# Recognition of the copper chaperone PCu(A)C by a minibinder

The target is the copper chaperone PCu(A)C from Piscirickettsiaceae.

Target sequence: MRLNALHKLTLAAAVALSATTLPVQANDADQITVDAPYVREVPPGAMATGSFMVFHNRSDQTISLVKAGSEVANRVELHTHIHDNGIMKMREIEKIDIPAHGTTELKPGGLHIMLIDMPRIMQAGEDVTLTLQFSDGSKKTVTAPVQSMRGGHSGHKNMKHSMH

Starting binder, 90 residues: MAKFGLIKAMNVDKKEILELIFEAAEVLFGELDDEEEEFFERAFEKLDIDPDDGDDYSFVEAPFNFDGNEILLAVFQDPKGELQIWLEKD

Predicted complex (target, then binder):
């Protein structure tokens, strides 16, 4: 029965190859990279602030951000802007989609995370911890520094009289 | 923090919102002259705010150029009738 021994060896090799190809499934959070997270600095007593970041999805499937949270806010919502005649109105949405092999940017005037009802003052240079929950229920924690909404485009000049 | 003018109010009408925008601007820029008031009046008109429109949170914002500064004018309302106006300059 030497053919049976050869078949058993072939099956064992196939099983070993199958075992080496069955790693732990990566969850949605593991497929998402979060780049440049920050929280907008707002004055004390402000009702809400935004958080912004860039999502990168390395998977073959659309992944959605479905929930966010933070200890600094009693309420956290996912928002978009509706543009109408040069004004921007914010609207809560149920999810933010990140396309397969794609990128989704959360930015001022666009998609963002809204932190609402913040019991303490947030100052520039402080860090905010955000918990992000994705479509499969998996979670990722990010650290987002508080910074000025316009910080990347600060004017150095004392400009005058340009009203209209 | 010095980059913000923030004013809060409860249950205000549309004319009161404009007055609060002047107050927020005065926090950030000091006393406004007639031309500066006209600028913020036009900015407010562009926002097209209806204080009775929200049954939930209402957040409206737009960027403007004021005296060589890029500014953000925002009007936020909550379902309890609190209104916040804030100006941010870079």
């Amino acid at each position: 029965m030497r053919l049976n021994a050869l078949h058993k060896l072939t099956l064992a090799a196939a099983v070993a190859l199958s075992a080496t190809t069955l790693p732990v499934q990566a969850n949605d959070a593991d497929q998402i990279t979060v780049d440049a997270p920050y929280v907008r600095e707002v004055p004390p007593g402000a009702m809400a602030t935004g958080s912004f970041m860039v999502f990168h999805n390395r998977s073959d499937q659309t992944i959605s951000l479905v929930k966010a949270g933070s200890e600094v806010a009693n309420r956290v919502e996912l928002h978009t802007h509706i543009h109408d005649n040069g004004i921007m109105k914010m609207r809560e949405i149920e999810k933010i989609d990140i396309p397969a092999h794609g990128t989704t940017e959360l930015k001022p005037g666009g998609l963002h995370i809204m932190l609402i009802d913040m019991p303490r003052i947030m100052q520039a240079g402080e860090d905010v911890t955000l918990t992000l929950q994705f479509s499969d229920g998996s979670k990722k924690t990010v650290t987002a520094p508080v910074q000025s909404m316009r910080g990347g485009h600060s004017g150095h000049k004392n400009m005058k009289h340009s009203m209209h | 923090m010095a980059k913000f003018g923030l004013i809060k109010a409860m249950n205000v009408d549309k004319k009161e919102i404009l007055e609060l925008i002047f107050e927020a601007a005065e926090v950030l820029f000091g006393e406004l002259d007639d031309e500066e008031e006209e600028f913020f009046e036009r900015a407010f008109e562009k926002l097209d705010i209806d204080p009775d429109d929200g049954d939930d949170y209402s957040f409206v914002e737009a960027p403007f150029n004021f005296d060589g500064n890029e500014i953000l004018l925002a009007v936020f309302q909550d379902p309890k009738g609190e209104l916040q106006i804030w100006l941010e300059k870079d």

The target site combines a largely nonpolar loop, Val42 to Met47, with strands bearing Met90, Met114, Ile116 and charged residues such as Arg40 and Lys89. All structures and outcomes here are computed rather than measured, and real binding may differ. Each step mutates the reference, the best binder so far.

## 1. L72R/E88Y

Binder Leu72 grazes target Arg40, while binder Glu88 rests against target Met149. The pair is predicted to be severely damaging. No reliable pose emerges, so repulsion between the arginines is only a conjecture.

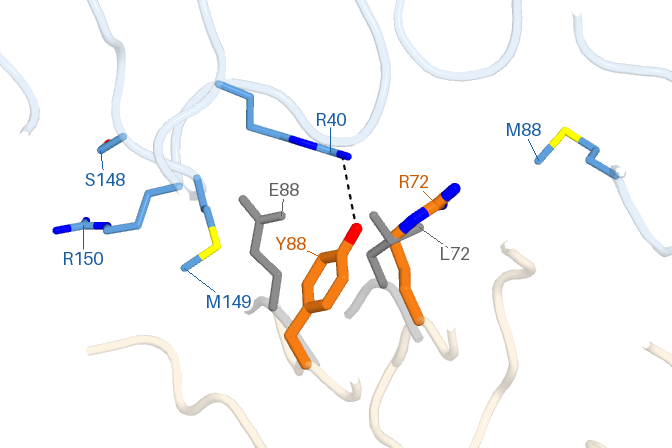
L72R/E88Y near target Arg40 and Met149, with old side chains gray, new ones orange and target residues blue. Dashes in these pictures mark polar contacts in a single prediction; the discussion ignores those that don't recur across predictions.

## 2. Y57W

Binder Tyr57, on the second strand, lies against target Arg75 and Ile116. Tryptophan is disfavored by the calculation. The variant cannot be placed reliably, leaving the cause unclear.

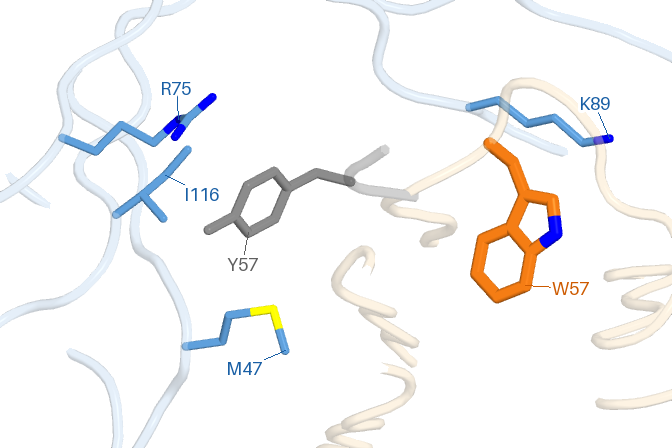
Y57W overlaid on the reference pose, near target Arg75 and Ile116.

## 3. F4W/Q84D

Binder Phe4 covers target Glu41, Val42 and Pro43; binder Gln84 hydrogen-bonds to the backbone of target Gly45 and Met47. The calculation favors the pair, which becomes the reference.

In a shifted pose, Trp4 also reaches target Pro44, Asp84 keeps the Met47 bond, and binder Lys3 gains a salt bridge to Glu41. A broader ring may suit the prolines, but neither mutation is tested alone.

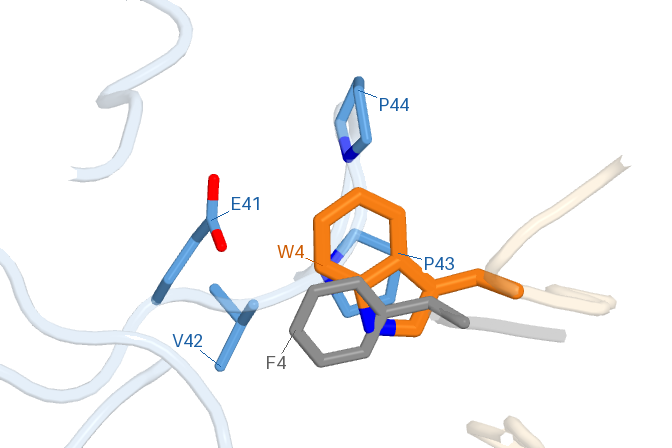
F4W beside target Glu41 through Pro44.

## 4. F59Y/E61A

Binder Phe59 touches target Met90 and Met114, and binder Glu61 forms a salt bridge with target Arg40. These mutations are predicted to be damaging.

The binder moves and both positions gain backbone hydrogen bonds, but Tyr59 leaves Met114 and Arg40 pairs with binder Glu88 instead. Either the added hydroxyl or the missing charge could be responsible.

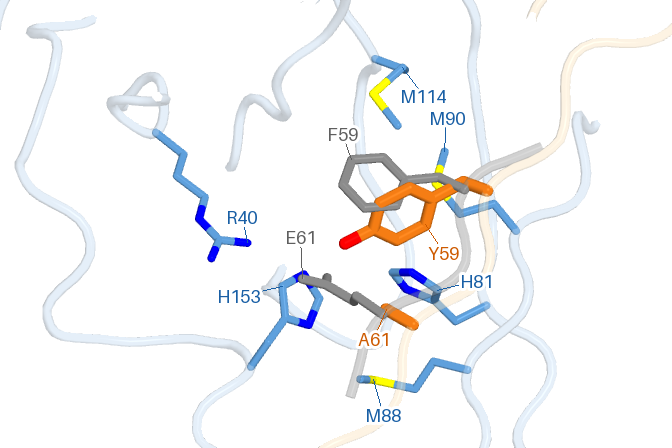
F59Y/E61A with target Arg40, Met88, Met90 and Met114.

## 5. F59W

Binder Phe59, still against target Met90 and Met114, now changes alone. Tryptophan is strongly favored by the calculation and is carried forward.

As the pose adjusts, Trp59 keeps Met90 and trades Met114 for target Arg40, Val42, Ala48 and Thr49. The larger indole probably spans the surface between loop and strands more fully.

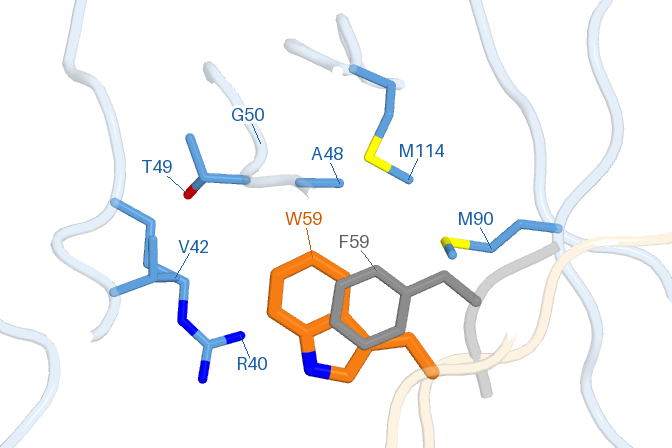
F59W among target Arg40, Val42, Ala48, Thr49 and Met90.

## 6. L6E/D84L

Binder Leu6 meets target Pro43 and Gly45; binder Asp84 touches target Ala46 and Met47, bonding to the latter's backbone. The predicted damage is large.

The pose changes, and although Glu6 bonds to the Gly45 backbone, Leu84 loses Met47. Likely costs are a charge beside proline and a leucine side chain that cannot accept a hydrogen bond.

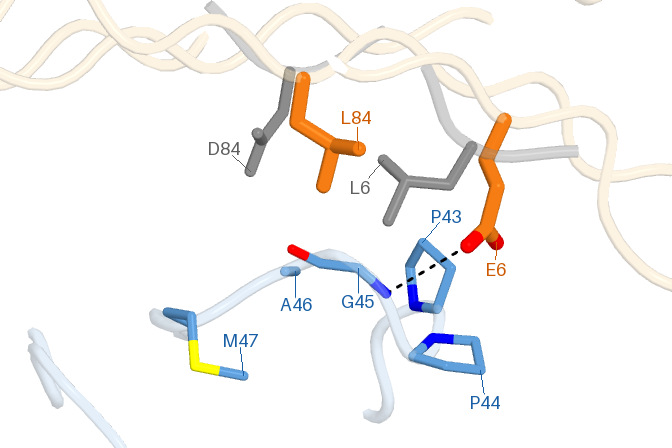
L6E/D84L along target Pro43 through Met47.

## 7. S58Q/I71V

Binder Ser58 only brushes target Met90, and binder Ile71 has no stable partner. This combination is predicted to be advantageous and joins the reference.

Gln58 lies against target Lys89, while Val71 skims target Arg150. Binder Asp53 gains a salt bridge to Lys89, despite approaching target Asp84, and binder Tyr57 bonds to target Glu77. These polar links may explain the joint gain.

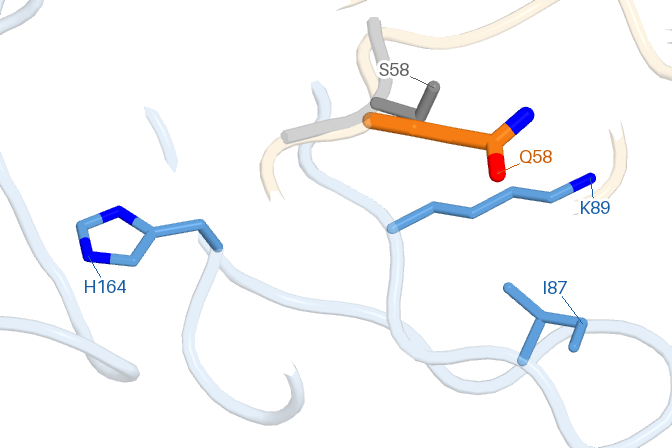
S58Q near target Ile87 and Lys89.

## 8. Y57N/W86F

Binder Tyr57 hydrogen-bonds to target Arg75, Glu77 and the Met90 backbone, and contacts His79, Met90 and Ile116. Binder Trp86 covers target Val42 and Pro43. The calculation strongly disfavors the pair.

Phe86 retains both partners in an altered pose, whereas Asn57 keeps only Glu77 and Ile116. Removing the ring at 57 therefore seems the likelier cause.

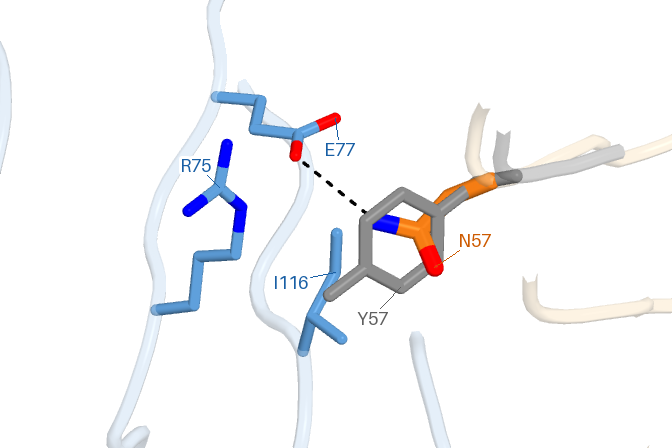
Y57N near target Arg75, Glu77 and Ile116, with the old binder overlaid on the new pose.

## 9. Y57W

This mutation returns with binder Tyr57 now bonded to target Arg75 and Glu77. It is predicted to be tolerated, and the reference stands.

Trp57 gives up those bonds but preserves the backbone bond and the packing with target His79, Met90 and Ile116. The contrast with step 2 suggests that the surrounding interface determines whether the indole fits.

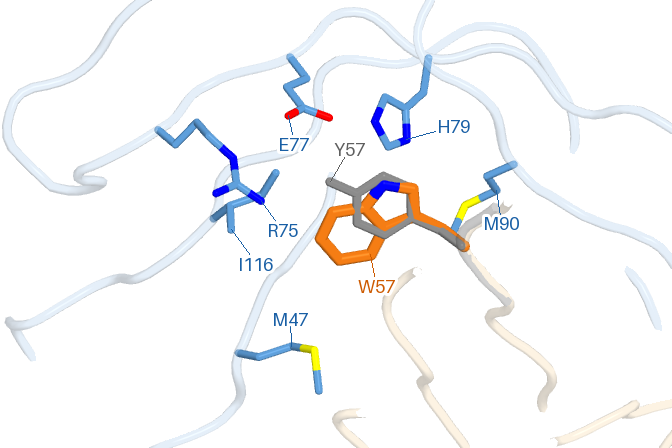
Y57W with target Glu77, His79, Met90 and Ile116.

## 10. K8G/E61P

Binder Lys8 bonds to the backbone of target Gly45, and binder Glu61 pairs with target Arg40. The variant is heavily disfavored by the calculation and has no dependable pose. Both polar side chains disappear, and glycine and proline may also destabilize their strands.

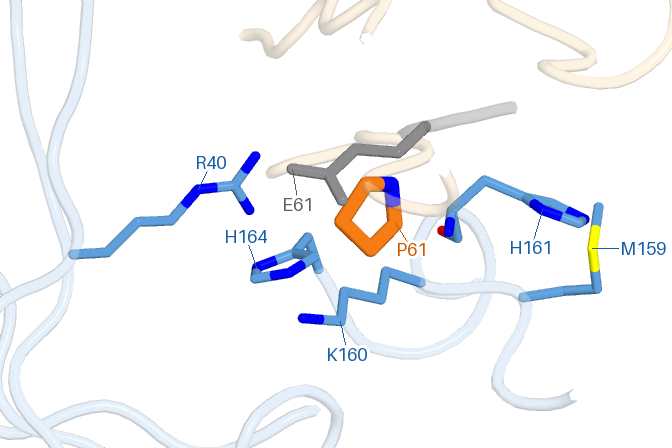
E61P overlaid on the reference pose, near target Arg40.

## 11. L47F/L72N

Binder Leu47, in a loop, makes no lasting target contact; binder Leu72 just reaches target Arg40 and Arg150. The calculation is indifferent, and neither mutation is kept. The new residues remain equally peripheral, which probably explains the tolerance.

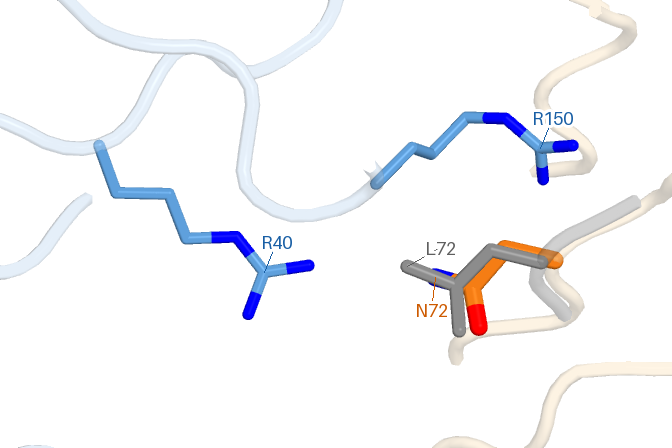
L72N near target Arg40 and Arg150.

## 12. D53Y/V60Y

Binder Asp53 pairs with target Lys89 near target Asp84, while binder Val60 lacks a regular partner. Together the mutations are predicted to be damaging.

Tyr53 hardly meets Lys89, Tyr60 only grazes target Ile87 and Met88, and binder Tyr57 loses its bond to target Glu77. Glancing aromatic contacts apparently fail to replace the polar links.

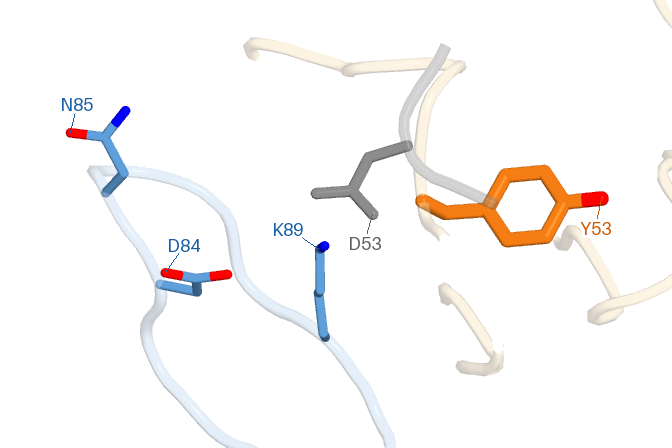
D53Y beside target Asp84 and Lys89.

## 13. Y57W/F76I

Binder Tyr57 sits on target His79, Met90 and Ile116; binder Phe76 covers target Met47, Ala48 and Met90. Favored by the calculation, this variant becomes the reference.

Ile76 retains only Met47, while Trp57 loses tyrosine's side-chain bonds but spreads onto target Met47, Ala48 and Met114. Since Y57W alone is neutral in this background, the smaller residue at 76 plausibly makes room for the indole. F76I alone is untested.

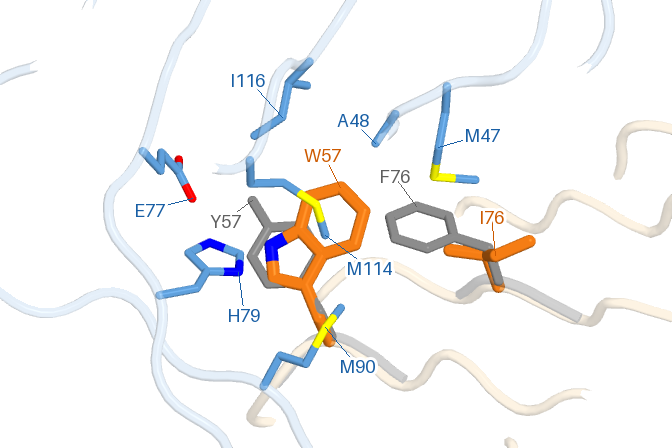
Y57W/F76I among target Met47, Ala48, Met90 and Met114.

## 14. D48N/E70Q

Binder Asp48 lightly touches target Ile87 and His161, and binder Glu70 forms a salt bridge with target Arg150. The amides are predicted to be tolerated but are not retained. Asn48 bonds to the backbone of target Gly86 and Gln70 makes a backbone hydrogen bond with Arg150, perhaps offsetting the lost bridge.

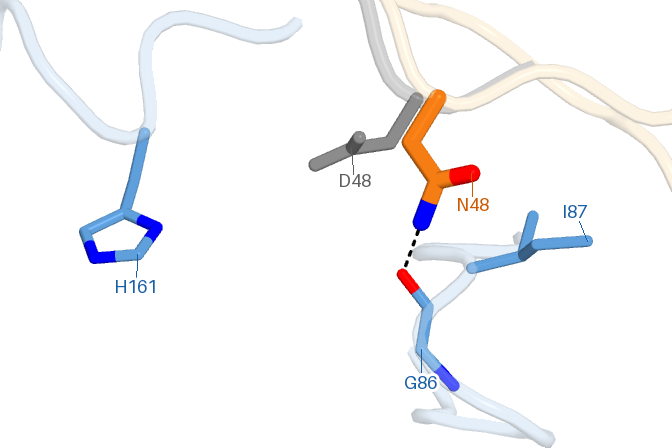
D48N near target Gly86, Ile87 and His161.

## 15. D78Y/D84M

Binder Asp78 and Asp84 both contact target Met47, with Asp84 bonding to its backbone. Replacing them is predicted to be highly damaging.

Both new residues still touch Met47, but the hydrogen bond vanishes, the binder shifts, and its Asp56 loses a salt bridge to target Arg91. As in step 6, this suggests a need for polarity at 84, though neither step isolates it.

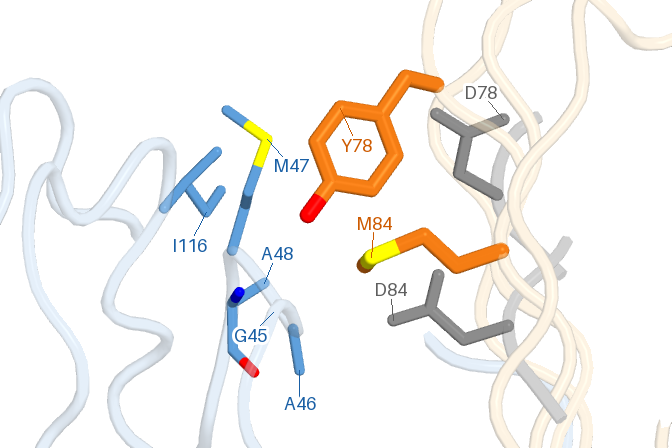
D78Y/D84M around target Ala46 and Met47.

## What the target asks of a binder

The best design comes from step 13 and carries F4W/Y57W/S58Q/F59W/I71V/F76I/Q84D. The calculation strongly favors it over the start and models its interface with confidence.

Final sequence: MAKWGLIKAMNVDKKEILELIFEAAEVLFGELDDEEEEFFERAFEKLDIDPDDGDDWQWVEAPFNFDGNEVLLAVIQDPKGELDIWLEKD

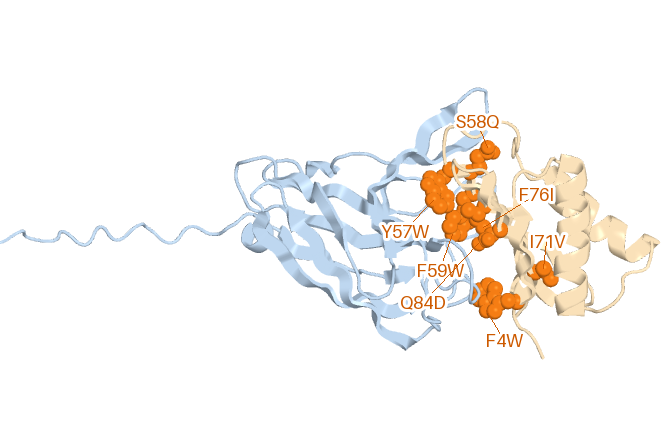
The final complex, with the target pale blue, the binder pale orange and mutated side chains as orange spheres.

The predictions favor large aromatics at binder positions 57 and 59, covering target Ala48, Met90 and Met114, with a backbone bond from 57 to Met90. Tryptophan at 59 has the clearest support; at 57 it is favored only alongside the smaller Ile76. Along the target loop, the preferred design uses nonpolar side chains at binder positions 4, 6 and 86 and a hydrogen-bond acceptor at 84. Around this core, binder Lys3, Asp53, Asp56 and Glu61 complement target Glu41, Lys89, Arg91 and Arg40, respectively.

The changes to avoid are inferred from paired mutations: a small side chain at binder position 57, a nonpolar one at 84, loss of the acids at 53 or 61, and glycine or proline in the contacting strands.